The target is a peptidyl-prolyl cis-trans isomerase from Thermoactinomycetaceae, and the sequence shown may be only one domain of it. Enzymes of this family speed up the cis-trans flip of the peptide bond that precedes a proline.

Target sequence: MEAIILITGKVNHTVTLDPTLWIFDERRFEMKEYFPDIDGLGMEFAPFLAHAEPQVDADHVVLHQQDGTQIPLSLKAAQQAILQFAEQGKPIGSDGPALFYLNDGSHRNQPIGSIRKVEVK

The binder is an antibody Fv, made of two chains, VH and VL. Each contributes three loops, the CDRs, called H1 to H3 and L1 to L3.

Starting design: VH: EVQLVESGGGLVQPGGSLRLSCAASGFDSDSNLNHWVRQAPGKGLEWVAYIATNFGLISYADSVKGRFTISADTSKNTAYLQMNSLRAEDTAVYYCARESVSTSKPEIYWGQGTLVTVSS VL: DIQMTQSPSSLSASVGDRVTITCRASQSSGPRLAWYQQKPGKAPKLLIYSASKLASGVPSRFSGSRSGTDFTLTISSLQPEDFATYYCQQFDFSPKVYTFGQGTKVEIK

Residues are numbered sequentially along each chain as shown. Binder residues carry the label VH or VL; all others belong to the target.

The starting design sits across a short target helix, Pro19 to Phe24, and the loops on either side of it. VH Phe55, in CDR-H2, has the widest reach: it packs against Thr20 and Ile23 on the helix, Ala86 on a strand, and Gly89, Lys90 and Pro91 in a loop. Target Phe24 is the other center of the interface, touched by VH Leu33, Tyr50 and Leu57 and by VL Phe91, Phe93 and Tyr98. Around this greasy middle lie more polar contacts. The side chain of VH Ser31 hydrogen-bonds to the backbone of Gly89, the backbone of VH Ser104 hydrogen-bonds to Glu30, and VL Ser50 hydrogen-bonds to Glu26.

Structures and outcomes alike are computed, not measured: each effect comes from comparing how a structure prediction model rates the interface with and without the swap. Every round starts from the best design so far, and a swap is carried forward only if it beats that design.

Round 1 is p.Phe55Leu in VH, at the center of CDR-H2. Predicted affinity decreases sharply, and the starting design stays the best so far. Phenylalanine touches six target residues here, while the model cannot settle on a position for the leucine. A likely reason is size and shape: leucine is smaller and lacks the flat aromatic ring that spans this patch.

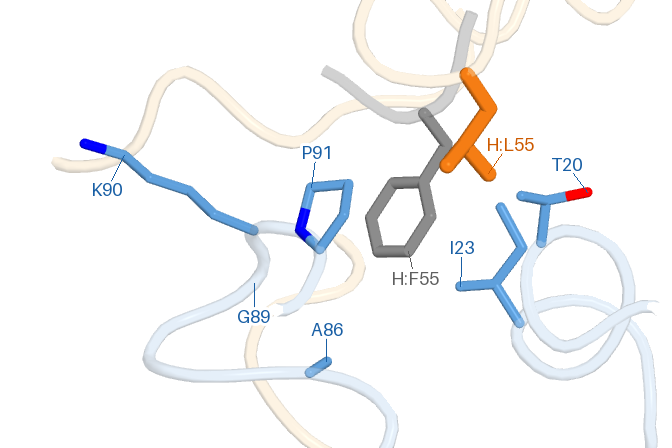
Close-up of p.Phe55Leu in VH, with the old side chain in gray, the new one in orange and target residues Thr20, Ile23, Ala86, Gly89, Lys90 and Pro91 in blue. The close-ups each come from a single predicted structure, whose polar contacts are dashed; the text follows the consensus of the predictions, so the two can differ.

Round 2 pairs two VH swaps, p.Phe55Tyr in CDR-H2 and p.Ser104Asn in CDR-H3. Together they are predicted to impair binding severely, so neither is kept. Tyrosine still packs on Thr20, Ile23, Lys90 and Pro91 and gains a hydrogen bond to the backbone of Gly89, but its contact with Ala86 goes. Asn104 keeps Arg28 but loses Phe29 and the backbone hydrogen bond to Glu30. Elsewhere, VH Asp30 gains a salt bridge with Lys90, and VH Asn54 lets go of that same lysine. The losses at position 104 may weigh heavily, but with two swaps made at once the blame cannot be divided.

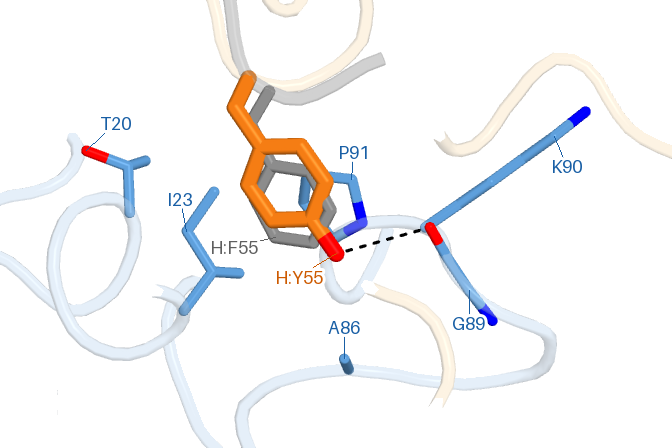
Close-up of p.Phe55Tyr in VH, with target residues Thr20, Ile23, Ala86, Gly89, Lys90 and Pro91.

Round 3 moves to the light chain, with p.Phe91Tyr in CDR-L3. The modelled interface deteriorates, and phenylalanine stays. VL Phe91 rests against target Phe24; the tyrosine, which differs only by a hydroxyl group, keeps no steady contact with the target. The added polar group probably suits this greasy spot poorly.

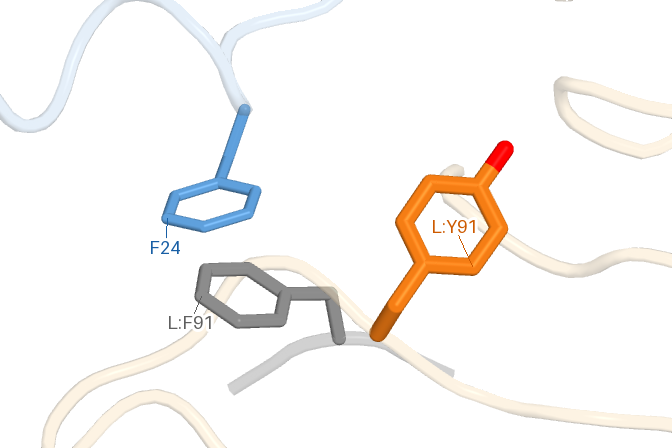
Close-up of p.Phe91Tyr in VL, with target residue Phe24.

In round 4 the swap is p.Asn54Gln, in CDR-H2 of VH. Predicted affinity is essentially unchanged, so the design is not updated. Both side chains pack on Lys90, and glutamine is the same amide on a chain one carbon longer, which may be why little changes. The model also shows a few new polar contacts elsewhere, including a salt bridge from VH Asp30 to Lys90, yet they bring no visible gain.

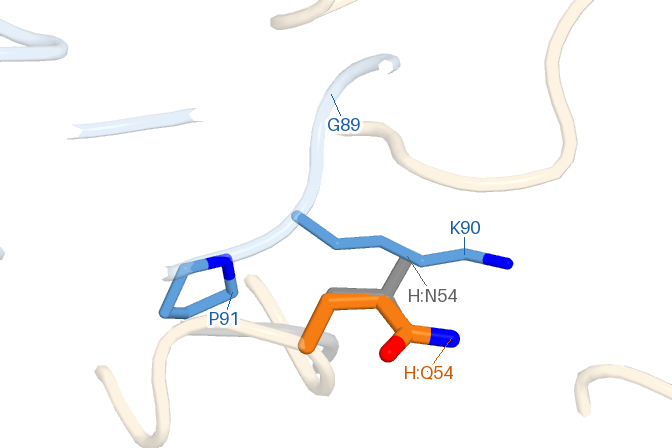
Close-up of p.Asn54Gln in VH, with target residues Gly89, Lys90 and Pro91.

Round 5 is p.Ser104Tyr in CDR-H3 of VH. This swap is predicted to impair binding badly, and serine remains. VH Ser104 packs on Arg28 and Phe29 while its backbone hydrogen-bonds to Glu30. No reliable placement emerges for the tyrosine. The probable problem is bulk, since a large ring replaces one of the smallest side chains in a spot that is already closely packed.

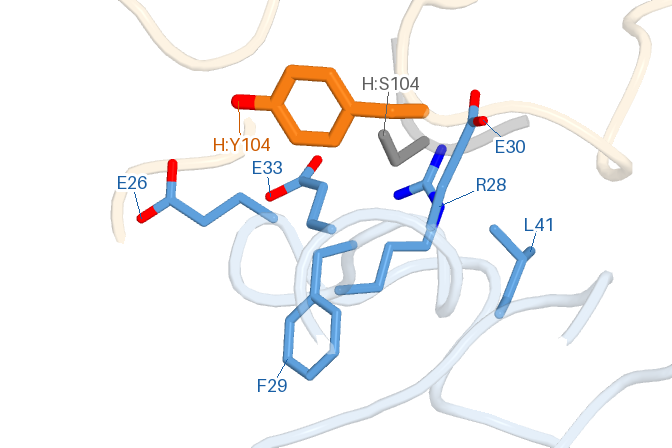
Close-up of p.Ser104Tyr in VH, with target residues Glu26, Arg28, Phe29, Glu30, Glu33 and Leu41.

Round 6 changes two neighbors in CDR-H3 of VH, p.Val101Glu and p.Ser102Gly. Predicted affinity falls steeply, and both are dropped. Val101 packs on Ile23, and Ser102 only grazes Leu41 and Gly89; neither replacement is placed with confidence. A negative charge facing a greasy isoleucine is a plausible cause, though the pair does not show how much the glycine adds.

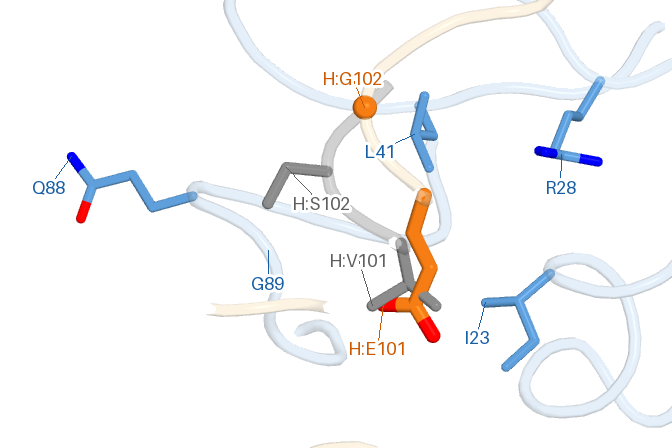
Close-up of p.Val101Glu and p.Ser102Gly in VH, with target residues Ile23, Arg28, Leu41, Gln88 and Gly89.

Round 7 brings p.Tyr50Phe, in CDR-H2 of VH. The modelled interface neither improves nor deteriorates to any clear degree, so tyrosine stays. Either ring packs on target Phe24, which suggests that the aromatic face matters here more than the hydroxyl. VL Ser50 loses its contacts with Glu26 in this model, without a visible penalty.

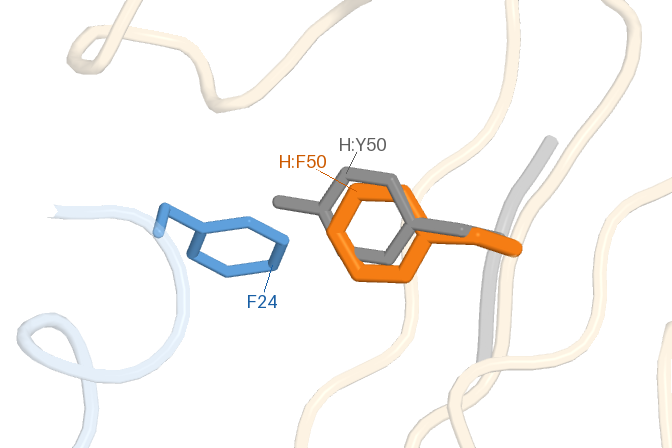
Close-up of p.Tyr50Phe in VH, with target residue Phe24.

Round 8 takes a charge away, with p.Glu99Gln in CDR-H3 of VH. Predicted affinity holds level, and the best design so far is unchanged. Neither side chain makes steady contact with the target, so a flat result is no surprise. The hydrogen bond from VL Ser50 to Glu26 disappears here too, again at no evident cost.

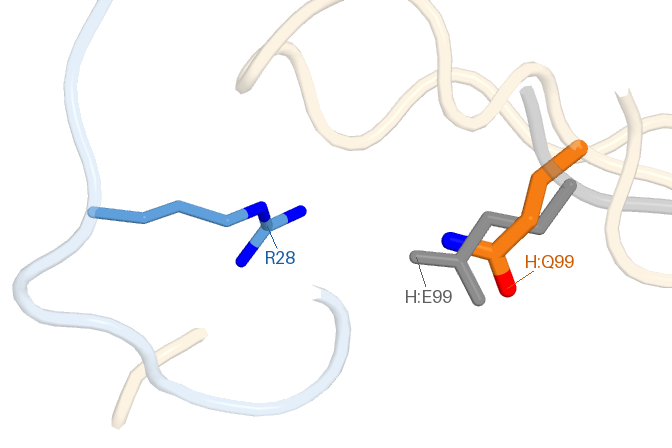
Close-up of p.Glu99Gln in VH, with target residue Arg28.

Round 9 puts a long, positive side chain into CDR-H1 of VH: p.Ser31Lys. It makes no clear difference to predicted binding, and serine is retained. Serine packs on Gly89 and hydrogen-bonds to its backbone. Lysine gives up that bond but packs on both Gln88 and Gly89, and VH Val101 now touches Gly89 as well. The extra packing may roughly offset the lost hydrogen bond.

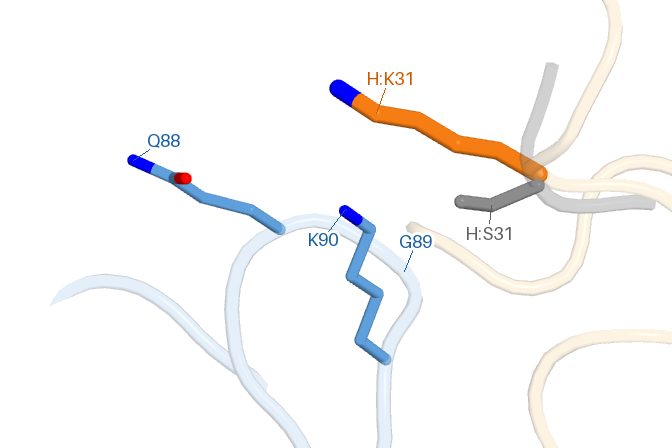
Close-up of p.Ser31Lys in VH, with target residues Gln88, Gly89 and Lys90.

Round 10 returns to the middle of CDR-H2 with p.Phe55Trp in VH. This swap is predicted to improve binding, and it is carried forward: the best design so far now has VH Trp55. Tryptophan keeps all six of phenylalanine's contacts, adds Phe85, and hydrogen-bonds to the backbone of Gly89. VH Asp30 also forms a salt bridge with Lys90, while VH Val101 loses its packing on Ile23. The larger aromatic surface is the likeliest source of the gain.

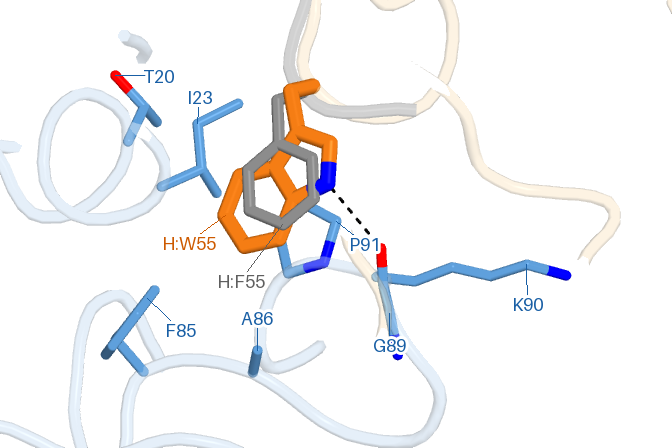
Close-up of p.Phe55Trp in VH, with target residues Thr20, Ile23, Phe85, Ala86, Gly89, Lys90 and Pro91.

Round 11 is p.Val101Gly in CDR-H3 of VH. Predicted affinity drops by a large margin, and valine is kept. In the Trp55 design, Val101 makes only light contact with Ile23, Leu41 and Gly89, and glycine loses the touch on Ile23. The wider effect is on the neighbors: VH Trp55 loses its packing and hydrogen bond to Gly89, and VH Ser104 loses a hydrogen bond to Glu30. Without a side chain, glycine fills less space and makes the loop more flexible, which may unsettle the residues around it.

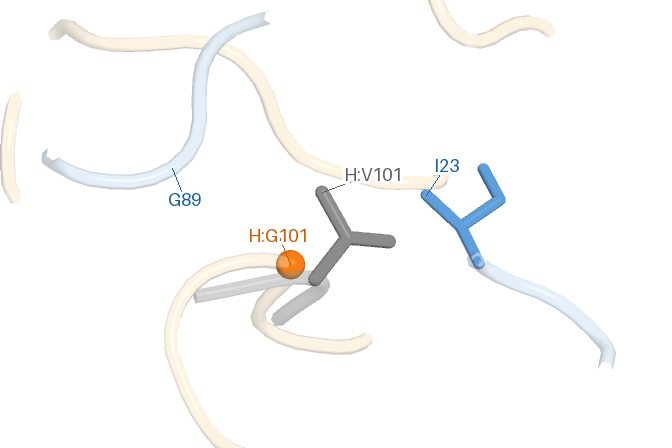
Close-up of p.Val101Gly in VH, with target residues Ile23 and Gly89.

Round 12 repeats p.Asn54Gln in VH, now beside Trp55. Once more, predicted affinity stays about where it was, and asparagine remains. Both side chains pack on Lys90, and no other contact shifts. The two amides appear interchangeable here, whichever aromatic residue sits next door.

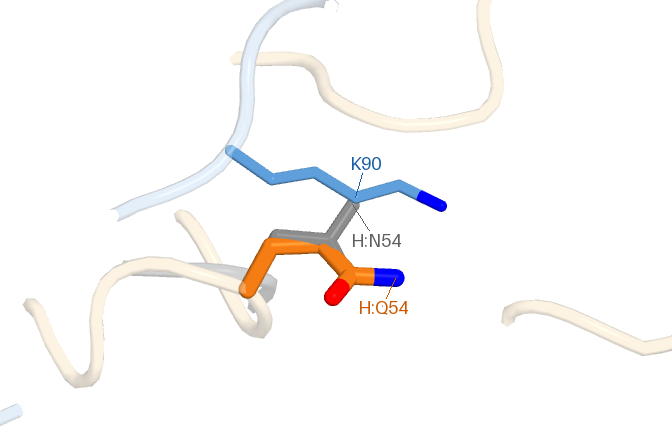
Close-up of p.Asn54Gln in VH, with target residue Lys90.

Round 13 combines p.Ser31Asn in CDR-H1 with p.Ser102Asn in CDR-H3, both in VH. The pair is predicted to impair binding, and neither swap survives. Asn31 still packs on Gly89 and Lys90, but its hydrogen bond moves from the backbone of Gly89 to that of Gln88. Position 102 grazes the same target residues as before. The salt bridge between VH Asp30 and Lys90 is lost, which could account for part of the decline, although the two swaps cannot be separated.

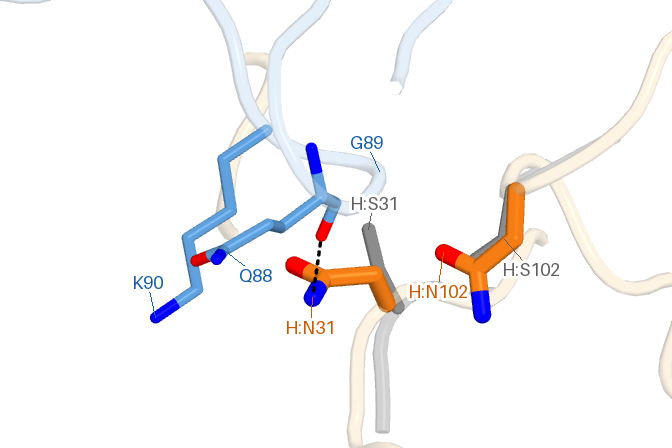
Close-up of p.Ser31Asn and p.Ser102Asn in VH, with target residues Gln88, Gly89 and Lys90.

Round 14 joins p.Ser104Thr in CDR-H3 of VH to p.Arg32Lys in CDR-L1 of VL. The modelled interface comes out much as it was, and the best design so far stands. Thr104 keeps the backbone hydrogen bond to Glu30 and the packing on Arg28 and Phe29; it trades the side chain's hydrogen bond to Glu30 for packing. In VL, Arg32 hydrogen-bonds to the backbone of Phe24 but lies near the like charge of Arg28, whereas Lys32 packs on Phe24 and Glu26. Both swaps are modest and preserve the general character of the side chain, which fits a flat result for the pair.

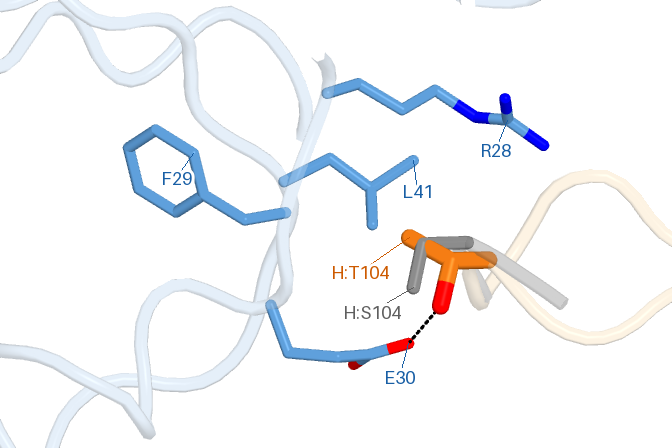
Close-up of p.Ser104Thr in VH, with target residues Arg28, Phe29, Glu30 and Leu41.

Round 15 is p.Phe91Met, in CDR-L3 of VL. Predicted affinity decreases, and phenylalanine holds its place. Methionine still packs on target Phe24, and VH Val101 even regains Ile23, so the list of contacts does not explain the loss. One possibility is that a flexible chain makes a poorer partner for Phe24 than an aromatic ring does.

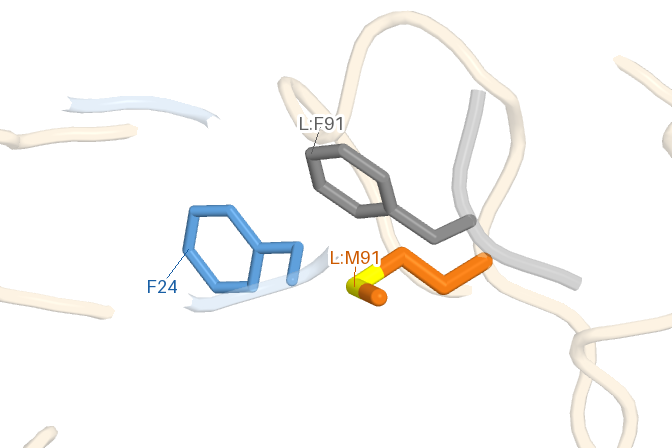
Close-up of p.Phe91Met in VL, with target residue Phe24.

Round 16 couples p.Leu57Lys in CDR-H2 of VH with p.Gly30Asn in CDR-L1 of VL. Together they are predicted to improve binding, and both are carried forward. Leu57 packs on Ile23 and Phe24. Lys57 gives up Ile23, keeps Phe24, adds packing on Thr20 and Leu21, hydrogen-bonds to Thr20 and forms a salt bridge with Asp18. VL position 30 has no steady target contact before or after. Opposite charges meeting at Asp18 offer a natural explanation, but the lysine is not tested alone, so the credit stays with the pair.

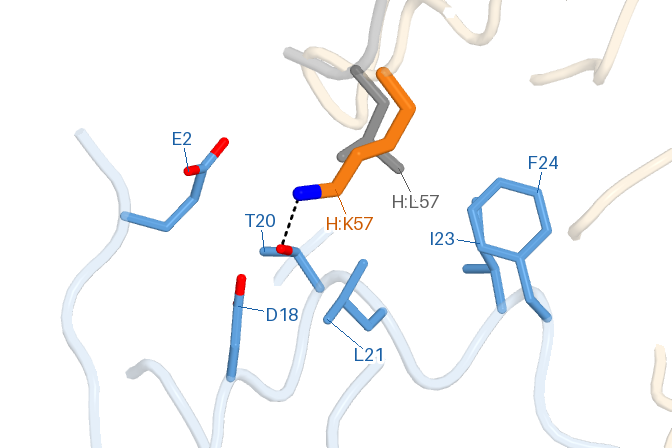
Close-up of p.Leu57Lys in VH, with target residues Glu2, Asp18, Thr20, Leu21, Ile23 and Phe24.

No further rounds follow, so this is the overall best design. It differs from the start by three swaps: p.Phe55Trp and p.Leu57Lys in VH, and p.Gly30Asn in VL.

Final design: VH: EVQLVESGGGLVQPGGSLRLSCAASGFDSDSNLNHWVRQAPGKGLEWVAYIATNWGKISYADSVKGRFTISADTSKNTAYLQMNSLRAEDTAVYYCARESVSTSKPEIYWGQGTLVTVSS VL: DIQMTQSPSSLSASVGDRVTITCRASQSSNPRLAWYQQKPGKAPKLLIYSASKLASGVPSRFSGSRSGTDFTLTISSLQPEDFATYYCQQFDFSPKVYTFGQGTKVEIK

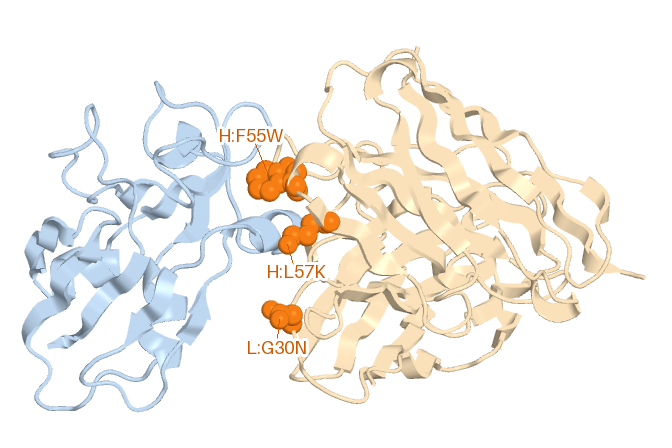
The whole final complex, with the target in pale blue, the binder in pale orange and the side chains that differ from the start as orange spheres.

What, then, does this target want from a binder? The predictions favor a broad aromatic side chain at VH 55, set between the helix and the loop from Gly89 to Pro91. Tryptophan does best there, leucine fails badly, and tyrosine is tried only alongside another swap. At VL 91 they favor phenylalanine against target Phe24, since both a polar ring and a flexible greasy chain do worse. VH 50 also faces Phe24, but accepts either tyrosine or phenylalanine.

VH 101 calls for a small greasy side chain such as valine. Glycine is strongly disfavored, and so is glutamate, though the latter is seen only with a second swap. VH 104 suits a small side chain beside Arg28, Phe29 and Glu30: serine works, threonine appears tolerable in a pair, and tyrosine is far too large. Asparagine there remains an open question.

Charge seems useful at the edges. A lysine at VH 57 can reach Asp18 while still packing on the helix, and the pair that contains it is predicted to help. VH Asp30 can pair with Lys90, although that salt bridge also appears in designs that gain nothing. VH 54 takes asparagine or glutamine equally well, and VH 31 takes serine or lysine. The things to avoid are shrinking the central aromatic, emptying or charging VH 101, and crowding VH 104.